Reading side chains in a minibinder against Plasmodium P36p

P36p is a sporozoite surface protein of the malaria parasite Plasmodium falciparum, and the target here was its 6-Cys domain. The site was a patch of beta strands rich in isoleucine, valine and leucine, bordered by loops and a short polar helical stretch.

Target sequence: VCSNVIQDVISIGNVDICVVNVNSDEAQECILNNEFGKLLLFVCNMNDAFSTTAKTHPENCPSRAFVNQSNPTENSPEVDTYSIYPNLFGTNENRLNDTYSLYSTPYSNMDIDFSCLCYGDKQDKVKHIMRINIKKT

Starting binder: SIHITRPFSIKELKKIERIFDKLRRHYERLLKKYKRDREKARYYARVVRNLRDFLREFRRYIRAKEAQ

Predicted starting complex, target first:
């Protein structure tokens, strides 16, 4: 079963932000496309103020992520993203709680995508997908 | 220019603004921490500049929405 793609995106200047609502009953997918010079940011938590904490899988997203997986699950193989593109993803220090930043690289020798799951305590069986697409330069 | 894919409420916009203000402060701390590491300092300075520009434009957008 394919997820519906929901594009809660805000773009201002060189910053693209994808916002995942972890309270949604439907599994959502939020997709950003890597472009030269852009700062890509995912927000995993549009909390309504009252108790929901958001989690990612892999827990250390984006230092660990899924690679080229159309429907990742908790059981999908994780990859150390630094080993593939050390300058594309930030370190764990770049992440602040339920948000993280990704950088674009100006060069890629392949089409590739990275993804992580995003979910909340109340809707922990509904896993949302945060995805970045990188096109071959 | 600003592109937003759906109408966010004022509450949602202000929450996003608070998140990004915290994030901008976080990267400013990282820039200070790695000031003597030339590569990291350049990286974090670029991030800080982009976040400052984003926040300036985003706050202008929020103020315009509040005036409607």
């Amino acid at each position: 079963v394919c997820s519906n793609v929901i594009q809660d995106v805000i773009s201002i200047g060189n910053v693209d932000i994808c916002v995942v609502n972890v309270n949604s009953d439907e599994a959502q997918e939020c997709i950003l496309n890597n472009e030269f010079g852009k700062l890509l940011l995912f927000v995993c938590n549009m909390n309504d103020a009252f108790s929901t904490t958001a989690k990612t899988h892999p827990e250390n997203c984006p230092s660990r992520a899924f690679v080229n997986q159309s429907n990742p699950t908790e059981n999908s193989p994780e990859v150390d993203t630094y080993s593939i593109y050390p300058n594309l993803f930030g370190t764990n220090e770049n992440r602040l709680n339920d948000t993280y930043s990704l950088y674009s690289t100006p060069y890629s020798n392949m089409d590739i995508d990275f993804s992580c799951l995003c979910y909340g305590d109340k809707q922990d069986k509904v896993k949302h997908i945060m995805r970045i697409n990188i096109k071959k330069t | 220019s600003i592109h937003i894919t759906r109408p966010f409420s004022i509450k949602e916009l202000k929450k996003i603004e608070r998140i990004f203000d915290k994030l901008r402060r976080h990267y400013e701390r990282l820039l200070k921490k790695y000031k003597r590491d030339r590569e990291k300092a350049r990286y974090y300075a670029r991030v800080v500049r982009n976040l400052r520009d984003f926040l300036r434009e985003f706050r202008r957008y929020i103020r315009a929405k509040e005036a409607q």

The 68-residue binder laid a short strand alongside target V9 and S11, while two helices covered the patch and reached target E93 and N94. None of these binders was made or assayed, so all structures and binding effects are computed predictions. Each mutant was built from and compared with the baseline, the best design up to that point. Substitutions always refer to the binder.

The first mutant was F8Y/Y43E/R46N. Binder F8, in the loop after the strand, touched target D8 and I10. On the second helix, Y43 and R46 both met target Y103, and Y43 hydrogen-bonded to target N94. The set was predicted to leave binding about the same, and the baseline stayed. Y8 kept target I10, N46 nearly lost target Y103, and E43 touched target F89 and made a backbone hydrogen bond to Y103. Gains and losses may have balanced.

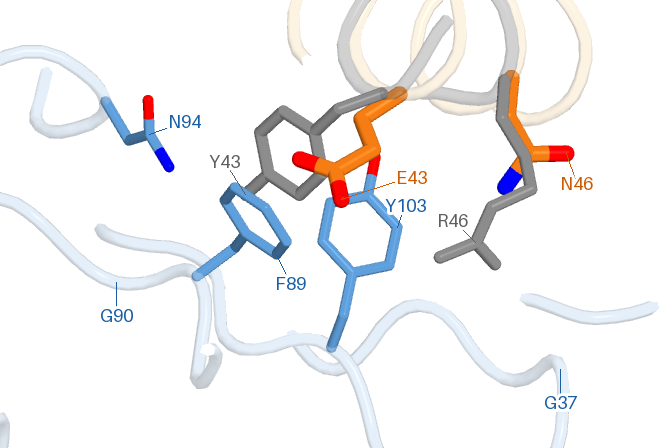
Y43E and R46N near target F89, N94 and Y103, with old side chains in gray, new ones in orange and target residues in blue. Here and below, any dashes link polar atoms that lie close in one sampled model; a bond that most other predictions lack is treated as absent in the text.

I4M/K22R changed a strand residue resting on target I10 and a first-helix lysine that grazed target L96. Predicted binding hardly moved, so neither was kept. M4 still covered target I10, suggesting that either hydrophobic side chain could serve. R22 reached target F50 and the backbone of target A49, without evident net benefit.

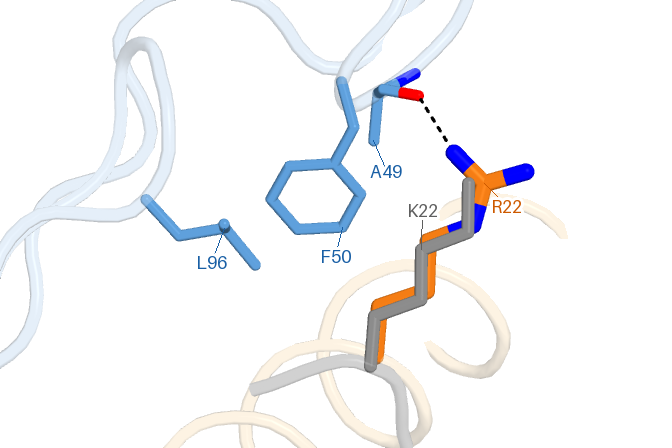
K22R beside target A49, F50 and L96.

H26L replaced a first-helix histidine that hydrogen-bonded to the backbone of target E93 and lay against target L96. The substitution was predicted to be neutral and was set aside. L26 leaned on target N94 instead, while binder Y27 lost its hold on that residue. The histidine's hydrogen bond was apparently dispensable here.

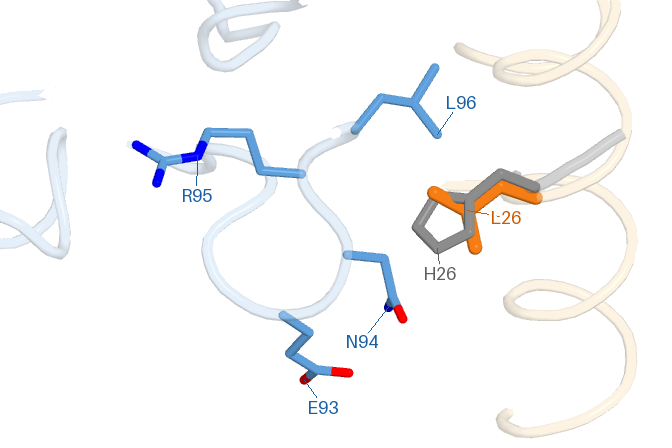
H26L with target E93, N94, R95 and L96.

In I2L/F54Y, the strand's I2 had touched target I12, and F54 on the second helix had nestled among target I10, I12, V15 and I17. The pair was predicted to weaken binding and was dropped. L2 kept its contact, but Y54 left target I10 and I17 and hydrogen-bonded to target N14. The hydroxyl may have drawn the ring out of its hydrophobic seat, although neither substitution was tried alone.

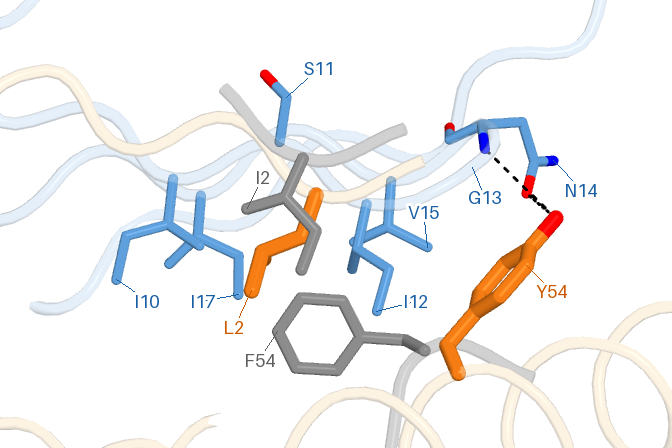
F54Y and I2L around target I10, I12, N14, V15 and I17.

T5S/Y34N altered a loop threonine bonded to the backbone of target Q7 and V9, and a first-helix tyrosine that touched and hydrogen-bonded to target E93. Modelled binding was essentially unchanged, as was the baseline. S5 made the same bonds, as might be expected of a residue that retains the hydroxyl. N34 scarcely reached target E93, hinting that this contact mattered little.

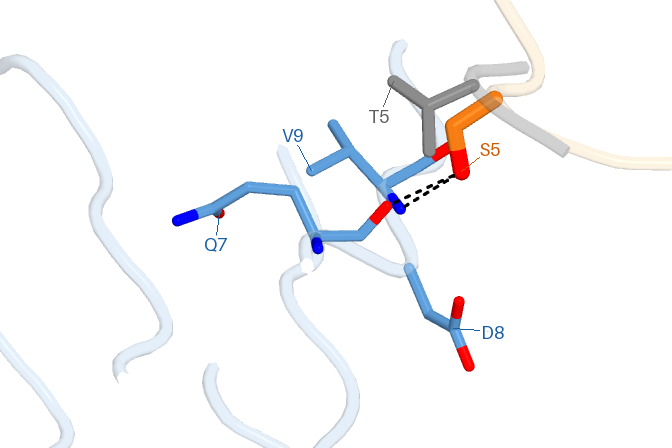
T5S alongside target Q7, D8 and V9.

R46M/V47I/N50M lay on the second helix. R46 rested on target Y103, V47 only brushed target L39 and Y103, and N50 sat loosely by target N14, V15 and L39. Together they were predicted to strengthen binding slightly, and the mutant became the baseline. M46 kept target Y103, I47 settled on target L39, and M50 stretched across target N14, V15, K38, L39 and Y103. Longer nonpolar side chains at 47 and 50 probably filled spare room, though this mutant could not apportion the credit.

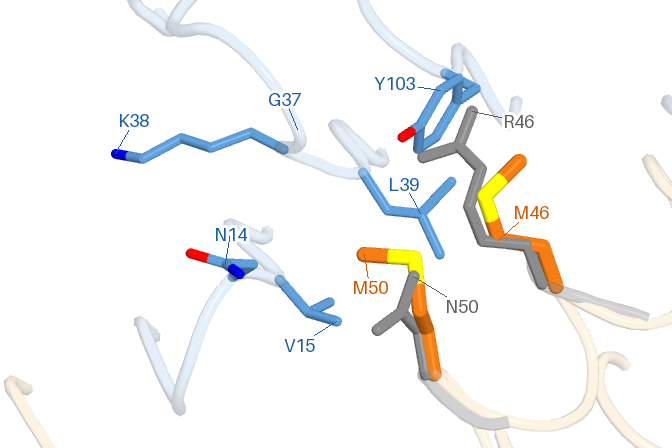
N50M and R46M with target N14, V15, K38, L39 and Y103.

Next came I19V/Y27L on the first helix. I19 had only skimmed target V43, N45 and T99, whereas Y27 lay on target N94 and hydrogen-bonded to its backbone and to target S101. The pair was predicted to strengthen binding, and both substitutions were carried forward. V19 remained loosely engaged, L27 touched target N94 without either hydrogen bond, and binder Y44 closed in on N94 too. Some hydrophobic contacts were lost elsewhere, so the contacts offer no clear explanation for the gain.

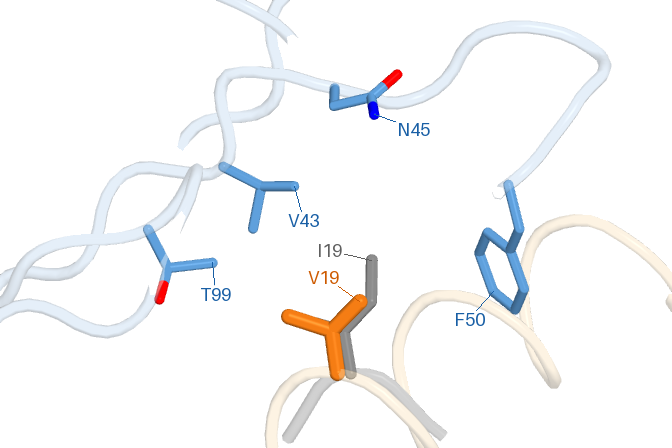
I19V near target V43, N45, F50 and T99.

H26K/Y43R put a positive charge on each helix. H26 had engaged target L96 and the E93 backbone, and Y43 had hydrogen-bonded to target N94. Binding was predicted to weaken, so the baseline stood. K26 bonded to the backbone of target E93 and R95 but left L96, and R43 turned toward target N87 and F89. Binder Y44 also released target N94, and the second helix's lost grip there may account for the decline.

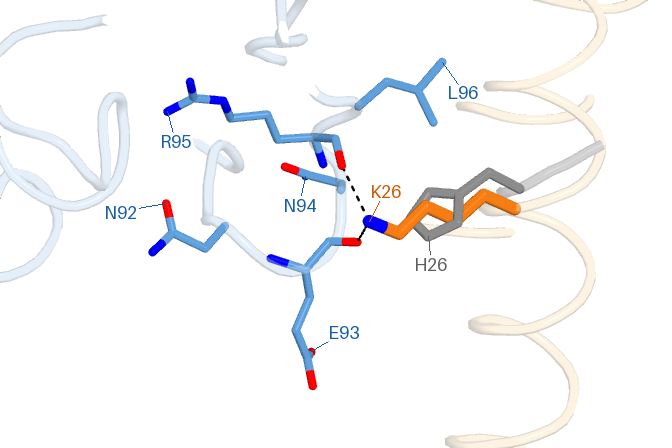
H26K beside target E93, N94, R95 and L96.

K15I/M50S/F58W spanned both helices. K15 had touched target M46 and F50, M50 had covered target N14, K38, L39 and Y103, and F58 had met target I10 and I12. The prediction showed no appreciable change, and the set was not adopted. I15 touched target M46 and D48, W58 kept both partners, and S50 offered only a hydrogen bond to target N14. The other substitutions, or a new salt bridge from binder R18 to target D48, may have offset the lost methionine contacts.

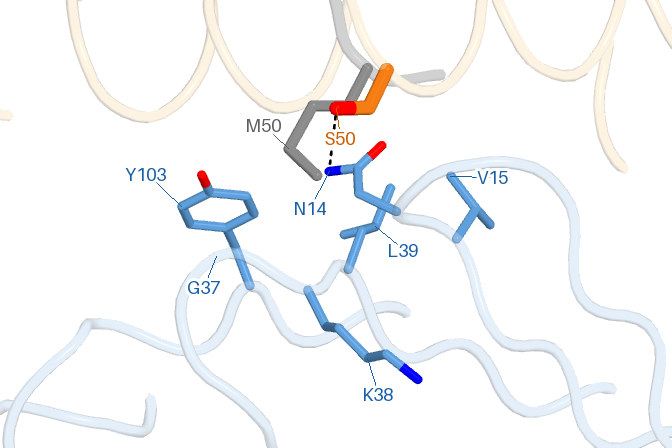
M50S with target N14, K38, L39 and Y103.

M50N, on its own, restored the starting asparagine where methionine had spanned target N14, K38, L39 and Y103. This was predicted to weaken binding, and M50 stayed. N50 hydrogen-bonded to target N14 and touched target L39, but gave up the rest. Methionine's broad coverage therefore seemed useful. The salt bridge from binder R18 appeared here too, so the serine mutant more likely held level through its companion substitutions, or because serine fitted more easily than asparagine.

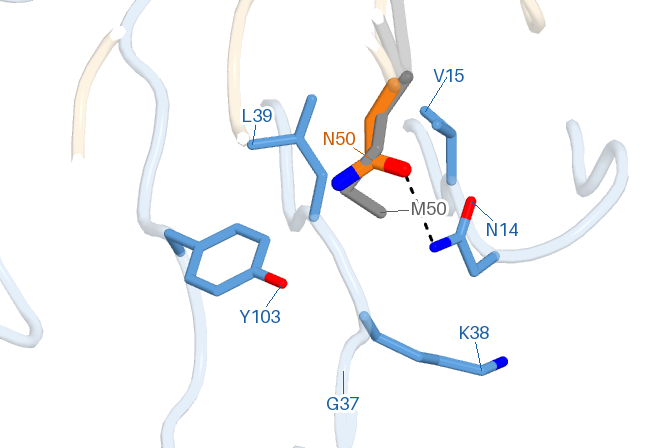
M50N with target N14, K38, L39 and Y103.

F20V shrank a first-helix residue that lay across target I17, L41 and V43. It was predicted to strengthen binding and joined the baseline. V20 touched only target L41, but binder I16 gained target V19, binder V19 gained target V43, and binder L51 regained target L39. The bulky ring had perhaps propped the helices away from the sheet, and valine let the surrounding side chains settle.

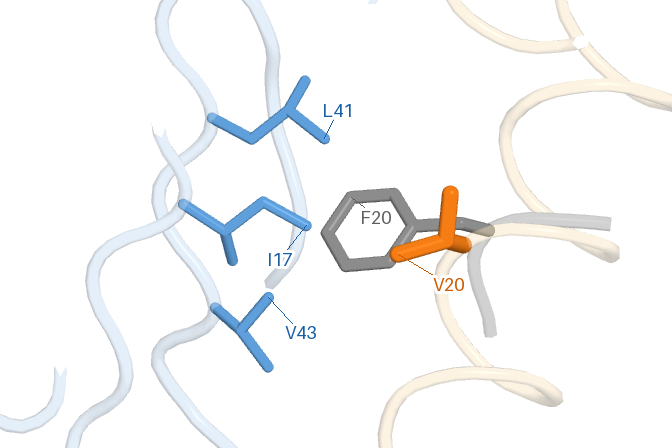
F20V facing target I17, L41 and V43.

Y34N then returned alone, removing the tyrosine that lay on and hydrogen-bonded to target E93. Computed binding stayed roughly level, and the baseline kept Y34. Once more, N34 all but missed target E93. In agreement with T5S/Y34N, the contact appeared to contribute little, perhaps because water competes well for polar groups at an interface's rim.

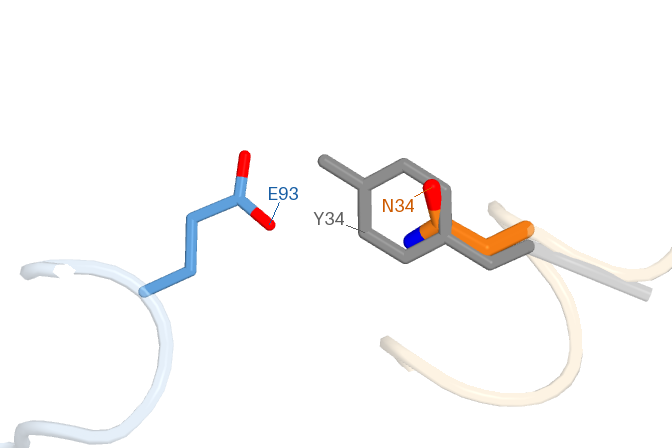
Y34N next to target E93.

H3Q/I4Y changed the strand, where H3 paired backbone to backbone with target S11 and I4 touched target I10. Little difference in binding was predicted, and the pair was not retained. The modelled arrangement did shift, however. Q3 lost its pairing, while Y4 paired with the backbone of target Q7, touched target Q28 and hydrogen-bonded to target E26. The new strand position may have compensated for the old one.

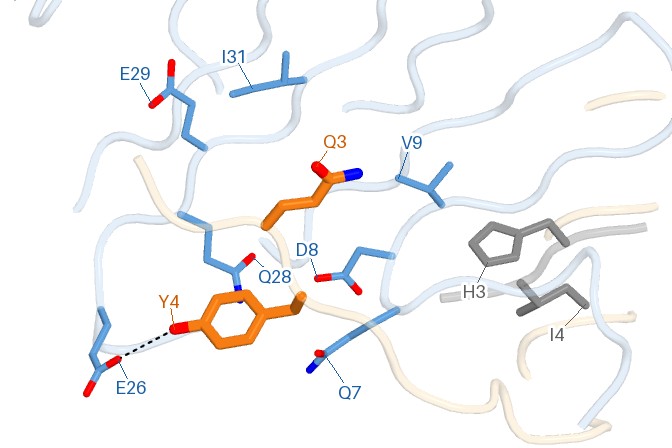
I4Y and H3Q near target Q7, V9, E26 and Q28, with the old binder laid onto the new pose.

E12Q/L27F altered two first-helix residues, which touched target M46 and N94 respectively. It was predicted neither to strengthen nor to weaken binding noticeably, leaving the baseline in place. Q12 drifted from target M46, and F27 reached target N94 and S101. An aromatic ring thus seemed acceptable at 27, which argues against smaller size there as the whole explanation for I19V/Y27L.

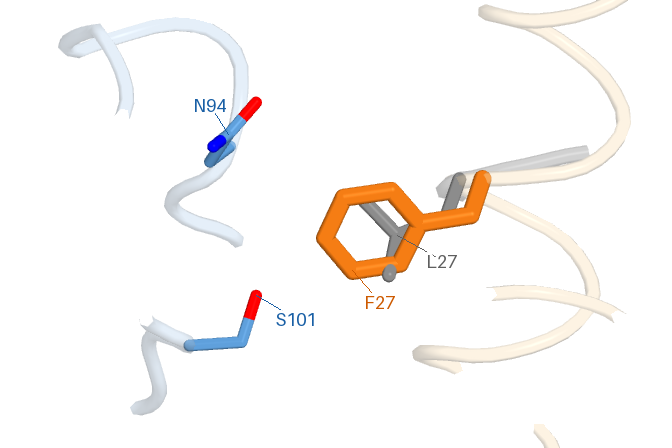
L27F with target N94 and S101.

T5F/H26M/L51F involved the loop and both helices. T5 had bonded to the backbone of target Q7 and V9, H26 had engaged target E93, R95 and L96, and L51 had rested on target L39 and L41. The combination was predicted to weaken binding greatly and was discarded. The binder could not be placed reliably, so there were no new contacts to read. F5 lacks a hydroxyl and F51 might crowd the sheet, but the cause remained unresolved.

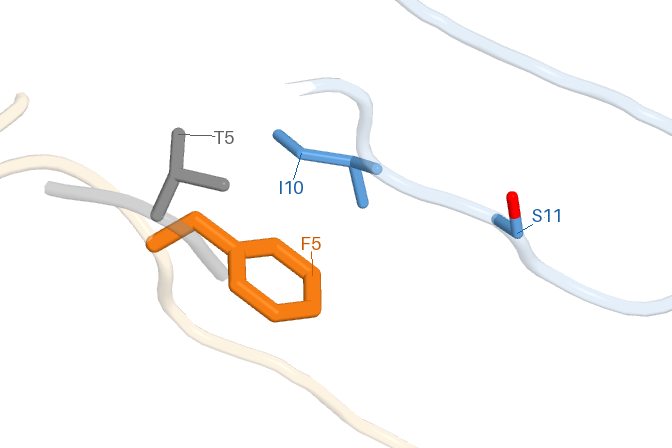
T5F near target I10 and S11, with the old binder laid onto the new pose.

The best design overall carried I19V/F20V/Y27L/R46M/V47I/N50M. It had a confidently modelled interface and was predicted to bind far more strongly than the start.

Final binder: SIHITRPFSIKELKKIERVVDKLRRHLERLLKKYKRDREKARYYAMIVRMLRDFLREFRRYIRAKEAQ

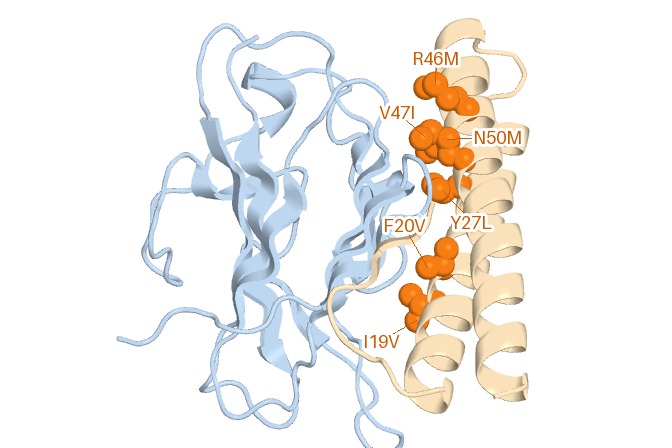
The final complex, with the target in pale blue, the binder in pale orange and side chains that differ from the start as orange spheres.

Against this target, the predictions favor a close hydrophobic fit over the sheet. Binder I16, L51, F54 and F58 carried much of that surface, covering target I10, I12, V15, I17, L39 and L41. The clearest single preferences were valine over phenylalanine at binder position 20 and methionine over asparagine at 50, so the useful size depended on the room available. Binder V19, L27, M46 and I47 were favored as parts of groups. At the edges, the models support a paired strand, a small hydroxyl side chain at position 5, and tyrosines at 43 and 44 facing target N94, although glutamate was tolerated at 43 in one combination and the Y34 contact appeared optional.

The predictions also argue for caution with tyrosine at binder position 54, paired positive charges at 26 and 43, and the T5F/H26M/L51F set, though each warning rests on a mutant with several substitutions. New hydrogen bonds were no reliable sign of stronger predicted binding, and every substitution that was kept installed a nonpolar, nonaromatic side chain.